# A nanobody at the surface of an F420-dependent oxidoreductase

The starting design is a 116-residue nanobody set against the strands and neighboring loops of its target, a PPOX class F420-dependent oxidoreductase from Amycolatopsis. All structures and binding changes here come from computation, not from laboratory measurement.

Target sequence: MAKNAPPRRLDDAALSDFLAGHTFGALATVKRDGRPHLSTVLYAWDPETREIRISTTEDRLKVKQLRNNPTASLYVSSADHWSFAVVEGTAELSEVTRTPEGERRLYITLKTDKLYGTALDIA

Starting binder: QVQLQESGGGLVQPGGSLRLSCAASGDISSLEATGWYRQSPGKQRELVATIIKGIGAAHVYSVKGRFTISRENAKNAWYLQMNSLKPEDTGVYYCHAIGKDLRRSWGQGTQVTVSS

Here is the predicted structure of the unmutated complex.
């Protein structure tokens, strides 16, 4: 039996379903010196607009980095790390608003330029 | 750390409905996310629905249109309304919360069984 089936590339519909089924990802942003910066984020995927939304506070490094360079990638992994999806995209930042609790928040909209990933089908 | 307790699980016929409740031990208004996961035998725990602060509700594709997550901050609770239940929805449902430092809290789980 095929217990060790090779990894397969996910098609667009499967990638969209994968993104919708998770809420944590690693966001890669670009530092001023060109190094990648990685941060854990909570996200939502909108399959109709093909956008990632991330809510954050104004003072985070990822926000400063995206104001300087809007290029970003989001990596999303299954819990066992055998399957993943990547969104490569361009970020737009909302206006900053103040919550009832007094936080200065904004949301990042990552517009998808490229979507790819693989899955390993372990029975 | 917030303590979570699920209720509302049980046995239901296909096509039926259940409403799950998650009661939290403290104020939930500062939580970054409140949600529901489920686990079927032999499978990994999977996201069902979540409310993310500043974004709103998201539901996985397999339950979209049938399940609705909602949240009542004043009661320190959130809910999963489950309609048009299918045998595939059978599993243990866990409420889940994520705090400001991304610390996760889980309930102990409630069994949902969809069977004739």
């Amino acid at each position: 039996m095929a217990k060790n089936a090779p990894p397969r590339r996910l098609d667009d519909a499967a990638l969209s379903d994968f993104l919708a089924g998770h809420t944590f990802g690693a966001l890669a942003t670009v530092k001023r010196d060109g190094r990648p910066h990685l941060s854990t984020v909570l996200y939502a995927w909108d399959p109709e607009t093909r956008e990632i939304r991330i809510s954050t506070t104004e003072d985070r490094l990822k926000v400063k980095q995206l104001r300087n360079n809007p290029t970003a990638s989001l990596y999303v992994s299954s819990a066992d790390h055998w399957s993943f999806a990547v969104v490569e995209g361009t970020a737009e930042l909302s206006e900053v608003t103040r919550t009832p609790e007094g936080e200065r928040r904004l949301y990042i909209t990552l517009k998808t330029d490229k979507l790819y990933g693989t899955a390993l089908d372990i029975a | 750390q917030v303590q979570l307790q699920e209720s509302g699980g049980g046995l239901v016929q296909p096509g039926g409905s259940l409403r799950l409740s998650c009661a939290a031990s403290g104020d939930i208004s500062s939580l970054e996310a409140t949600g529901w996961y489920r686990q079927s035998p032999g499978k990994q725990r999977e996201l069902v629905a979540t409310i993310i602060k500043g974004i709103g509700a998201a539901h996985v594709y397999s339950v979209k249109g049938r399940f609705t997550i909602s949240r009542e901050n004043a009661k320190n609770a959130w809910y999963l309304q489950m309609n048009s239940l299918k045998p595939e929805d059978t599993g243990v449902y866990y409420c889940h919360a994520i705090g400001k430092d991304l610390r996760r809290s889980w309930g102990q789980g409630t069994q949902v069984t969809v069977s004739s």

Numbering runs sequentially along each chain, not by an antibody scheme, and all substitutions are in the binder.

In CDR2, I52 rests on target Y43 and A44, while I55 lies against target A44, R53, I54 and S55. Binder K53 makes a backbone hydrogen bond to target S55 and a salt bridge with target E103, and E32 in CDR1 pairs with target R105. In CDR3, I98, L102 and R104 gather around target F24. Framework L47 meets target G21 and H22.

Each variant is made from the best design so far, called the template, and compared with it.

## CDR2 and the neighboring charges

Problem: If the binder carries I52A, does its binding get stronger?

Solution: No, it is predicted to weaken greatly. Isoleucine covers target Y43 and A44, whereas alanine keeps no stable contact. New contacts elsewhere, with target T23 and Y107, do not compensate, which suggests that this position needs a longer hydrophobic side chain.

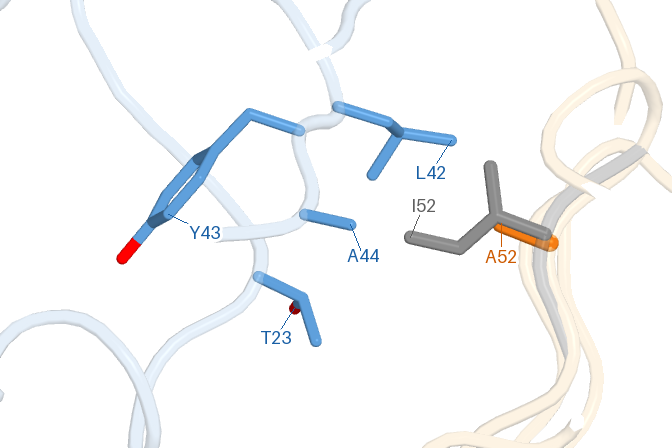
I52A beside target Y43 and A44, with the old side chain in gray, the new one in orange and target residues in blue. Dashes in these pictures mark polar contacts in a single prediction; the description keeps to bonds found in a majority of the models.

Problem: Should the E32D variant bind worse than the template?

Solution: Yes, worse binding is predicted. The salt bridge to target R105 disappears, and aspartate lies against target L42. Since the charge is unchanged, glutamate's extra carbon probably supplies the necessary reach.

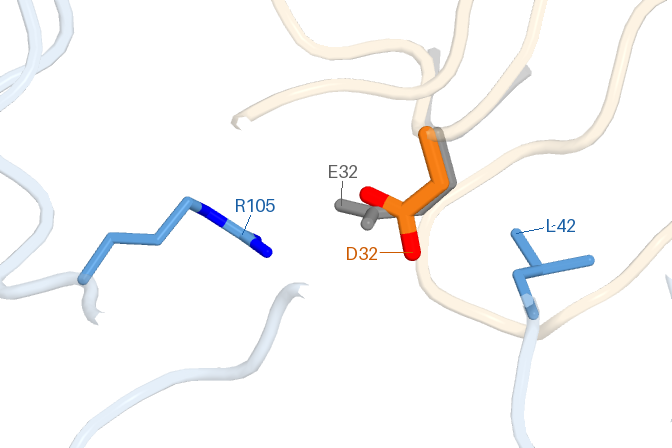
E32D with target L42 and R105.

Problem: Do T50S and I52V push affinity up or down?

Solution: Far down, by prediction. Binder position 50 only grazes target T23 with either residue, but valine exchanges isoleucine's packing on target Y43 and A44 for glancing contacts. This fits a need for length at position 52, although T50S may contribute.

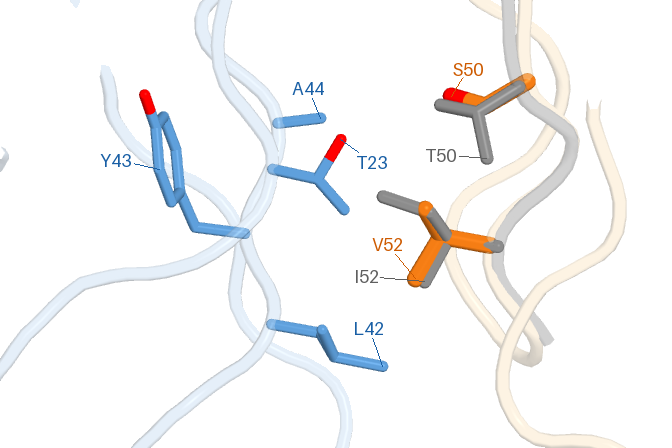
I52V and T50S with target T23, L42, Y43 and A44.

Problem: Is binding lost with T50I, G54T and R104T?

Solution: No, it is predicted to stay about the same. In CDR2, I50 settles onto target T23 and T54 hydrogen-bonds to target R105, while in CDR3, T104 nearly lets go of target F24. Gains and losses may cancel, and the template stays as it is.

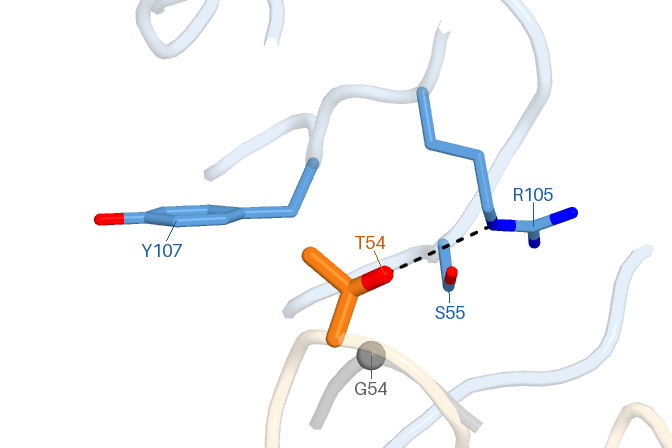
G54T with target S55, R105 and Y107.

## CDR3 around target F24

Problem: Are E32D and I98D worth making together?

Solution: Probably not; binding is predicted to fall steeply. The binder cannot be placed reliably, so its new contacts are unknown. E32D is already unfavorable alone, and a charge where I98 meets the hydrophobic target residues F24 and L42 plausibly adds to the cost.

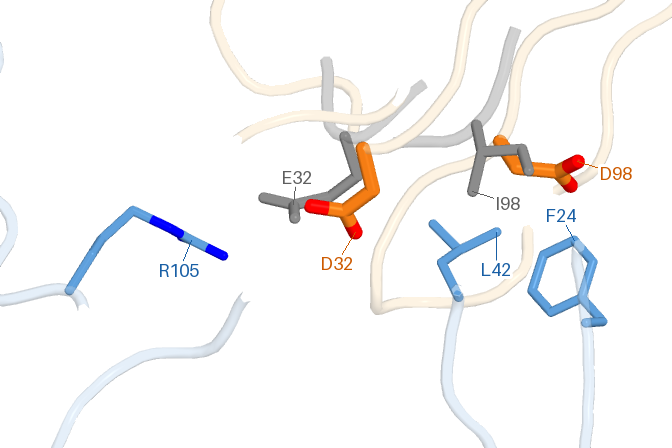
E32D and I98D with target F24, L42 and R105.

Problem: How should R104Q rank against the template?

Solution: Above it in predicted binding, so R104Q is carried forward. Glutamine lies against target F24 just as arginine does, and binder L102 loses its contact with target L42. The substitution removes a positive charge, but the contacts do not explain the gain.

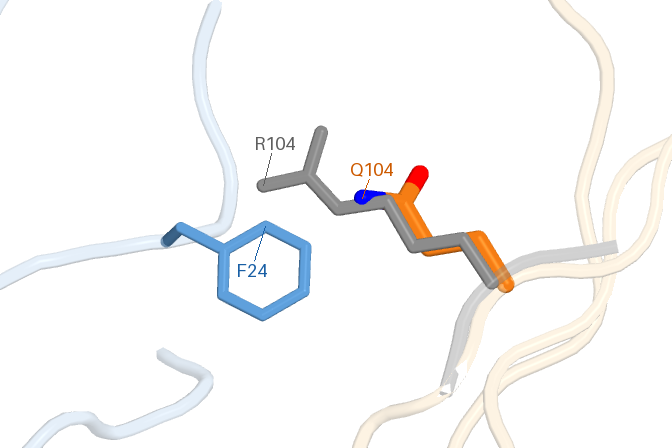
R104Q with target F24.

Problem: With I98L, K100T and L102Q, does the binder hold more tightly?

Solution: No, it is expected to hold far more weakly. L98 still meets target F24 and L42. However, T100 gives up the salt bridge that K100 makes with target E103 in this template, and Q102 loses leucine's contact with target T40. Either loss could matter, as could the altered branching at position 98.

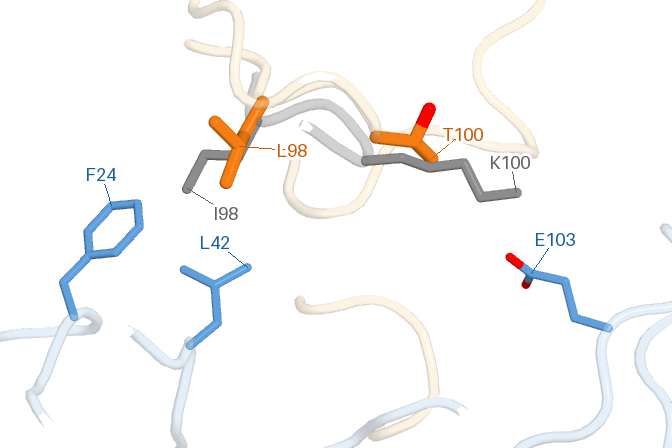
I98L and K100T with target F24, L42 and E103.

## The region around target E103 and R105

Problem: Should a variant with E32Q, G54D and I55T bind less well than the template?

Solution: Yes, far less well in the prediction, and the binder shifts on the target. Q32 loses the salt bridge to target R105. D54 forms one instead, but sits near the like charges of target E101 and E103. T55 leaves target R53, I54 and S55 for Y107. Repulsion and lost packing are both plausible causes.

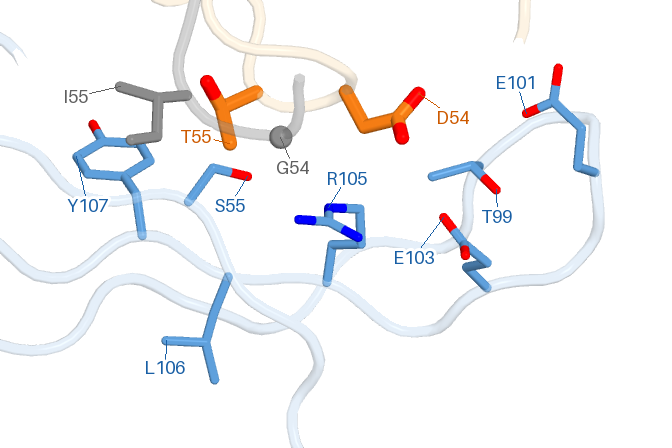
I55T and G54D with target S55, E101, E103, R105 and Y107, the old binder overlaid on the new pose.

Problem: Which way do E32N and L102N move affinity?

Solution: Down, as modelled. N32 rests on target L42 with no salt bridge to target R105, and N102 leaves target T40 and only brushes F24. Binder L47, I52 and K53 also lose some packing. The short, neutral amides seem poor replacements, though their separate effects are unknown.

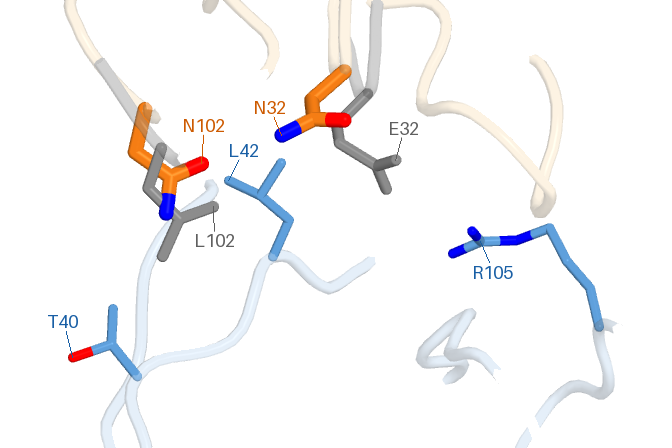
E32N and L102N with target T40, L42 and R105.

Problem: Does G54E cost any binding?

Solution: Yes, predicted binding declines. Glycine lightly touches target S55 and Y107, and glutamate merely skims target S55, T99 and R105, without a salt bridge. It may be costly to bring an unpaired acid toward target E101 and E103, even though framework Q44 gains a hydrogen bond to target D80.

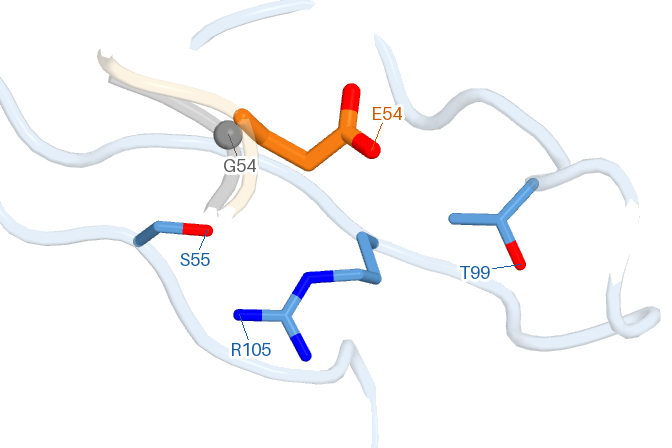
G54E with target S55, T99 and R105.

## The target strand from T40 to A44 and its surroundings

Problem: Is it worth combining I98V and L102F?

Solution: Probably, yes. A gain in binding is predicted, and both join the template. The smaller V98 keeps its contacts with target F24 and L42. Where L102 meets only target T40, F102 spreads across target F24, T40, V41 and L42. The broad ring plausibly covers this patch better, but valine may share the credit.

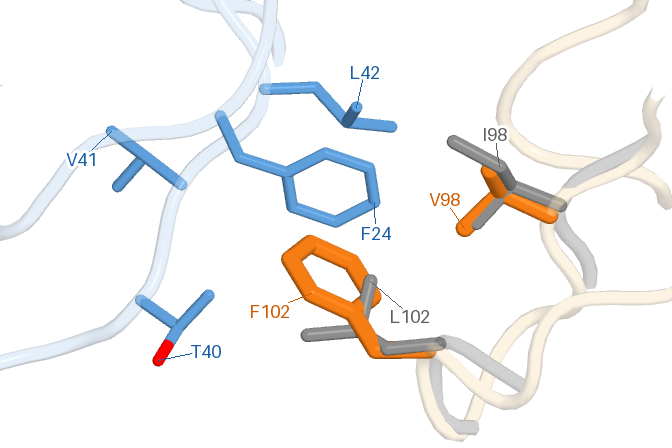
L102F and I98V with target F24, T40, V41 and L42.

Problem: Where does a variant with I52L and F102L rank?

Solution: About level with the template in predicted binding, so neither substitution is kept. L52 extends isoleucine's contact with target Y43 to L42 and A44, while binder L102 falls back to target T40 alone. Better packing in CDR2 may offset poorer packing in CDR3.

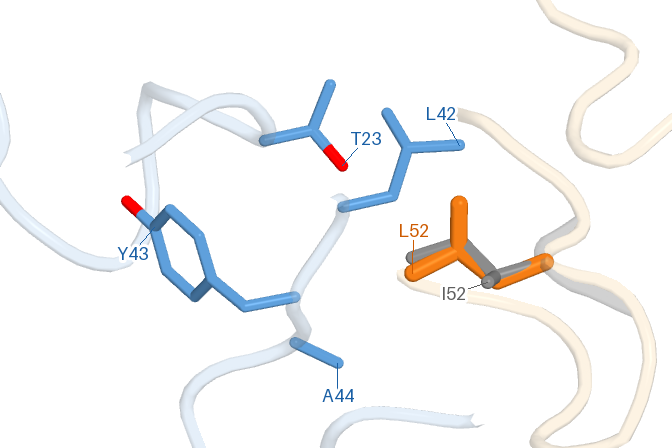
I52L with target T23, L42, Y43 and A44.

Problem: If the present template carries G54E, does binding strengthen?

Solution: No, it is predicted to weaken here too. Glutamate again makes only glancing contact with target S55, T99 and R105, and framework Y61 loses its hold on target S16, A20 and P47. The same result on two templates suggests that this position is poorly suited to an acid.

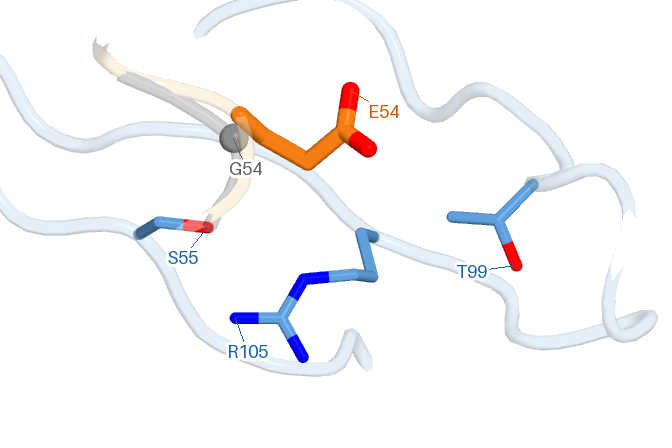
G54E beside target S55, T99 and R105.

Problem: Should I52L, A58I and G99D together bind worse than the template?

Solution: No, better binding is predicted, and all three are carried forward. In CDR2, L52 reaches target L42 as well as Y43, and I58 rests on target A44, which alanine scarcely reaches. Position 99 in CDR3 has no stable contact before or after. Elsewhere, framework Q44 gains hydrogen bonds to the backbone of target A79 and D80, and binder H96 meets target F24, while binder K100 loses its salt bridge. Wider hydrophobic coverage is a plausible explanation, but no single substitution can be credited.

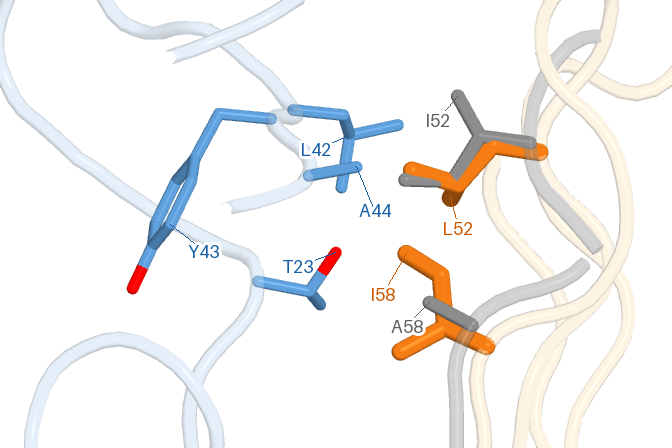
I52L and A58I with target T23, L42, Y43 and A44.

Problem: Do I58F and V98Y raise or lower affinity?

Solution: They lower the predicted affinity. F58 still meets target A44, and Y98 still meets target F24 and L42, so the rings find no new partners. Framework Q44 loses its hydrogen bonds to target A79 and D80, perhaps because the added bulk alters the fit.

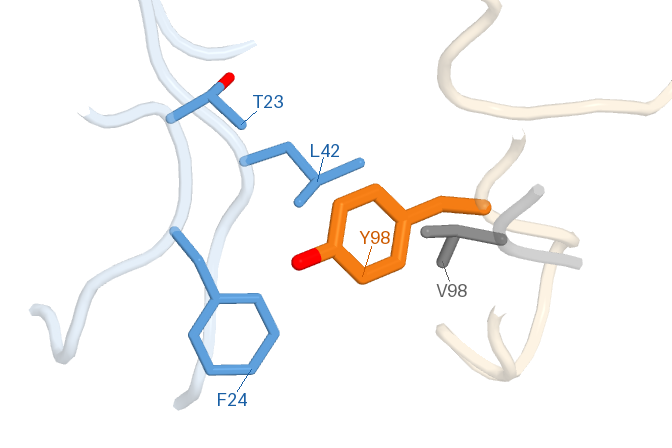
V98Y with target T23, F24 and L42.

Problem: Is binding lost with L52F and F102W?

Solution: Yes, a large decline is predicted. F52 trades target L42 for A44, and W102 keeps target F24 and L42 but loses T40 and V41. The binder moves, and its Q44 hydrogen bonds to target A79 and D80 break. One or both rings may be too large for the template's arrangement.

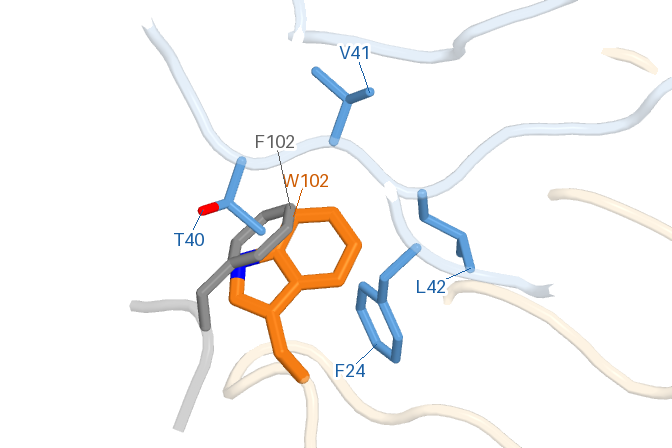
F102W with target F24, T40, V41 and L42.

## The whole interface

The best design overall carries I52L, A58I, I98V, G99D, L102F and R104Q. It is predicted to bind far better than the starting design, and its interface is modelled with confidence.

Final binder: QVQLQESGGGLVQPGGSLRLSCAASGDISSLEATGWYRQSPGKQRELVATILKGIGAIHVYSVKGRFTISRENAKNAWYLQMNSLKPEDTGVYYCHAVDKDFRQSWGQGTQVTVSS

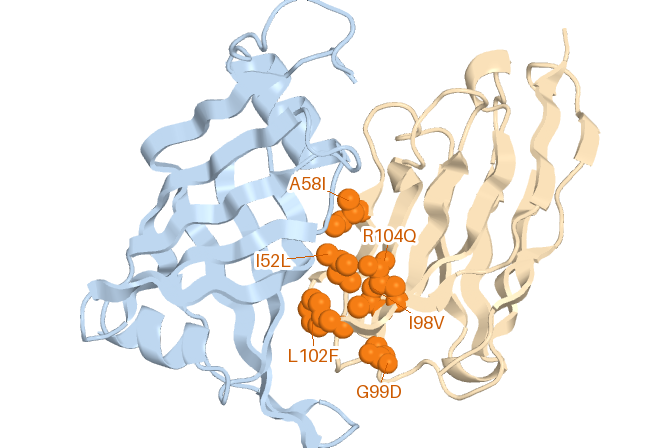
The final complex, with the target in pale blue, the binder in pale orange and side chains that differ from the start as orange spheres.

The predictions favor well-fitted hydrophobic side chains over target F24 and the strand from T40 to A44. In CDR3, the preferred combination is valine at 98, phenylalanine at 102 and glutamine at 104. In CDR2, it is leucine or isoleucine at 52, with isoleucine at 55 and 58. Framework Q44, L47, V60 and Y61 extend the contact.

At the charged patch, the predictions favor keeping binder E32, which is long enough to reach target R105. Binder K53 pairs with target E103, although no variant tests it.

They argue most directly against alanine at binder position 52, aspartate at 32 and glutamate at 54. Less certainly, because these substitutions come in combinations, they also disfavor a charge at 98, polar side chains at 55 and 102, new aromatic rings at 52, 58 and 98, and tryptophan at 102.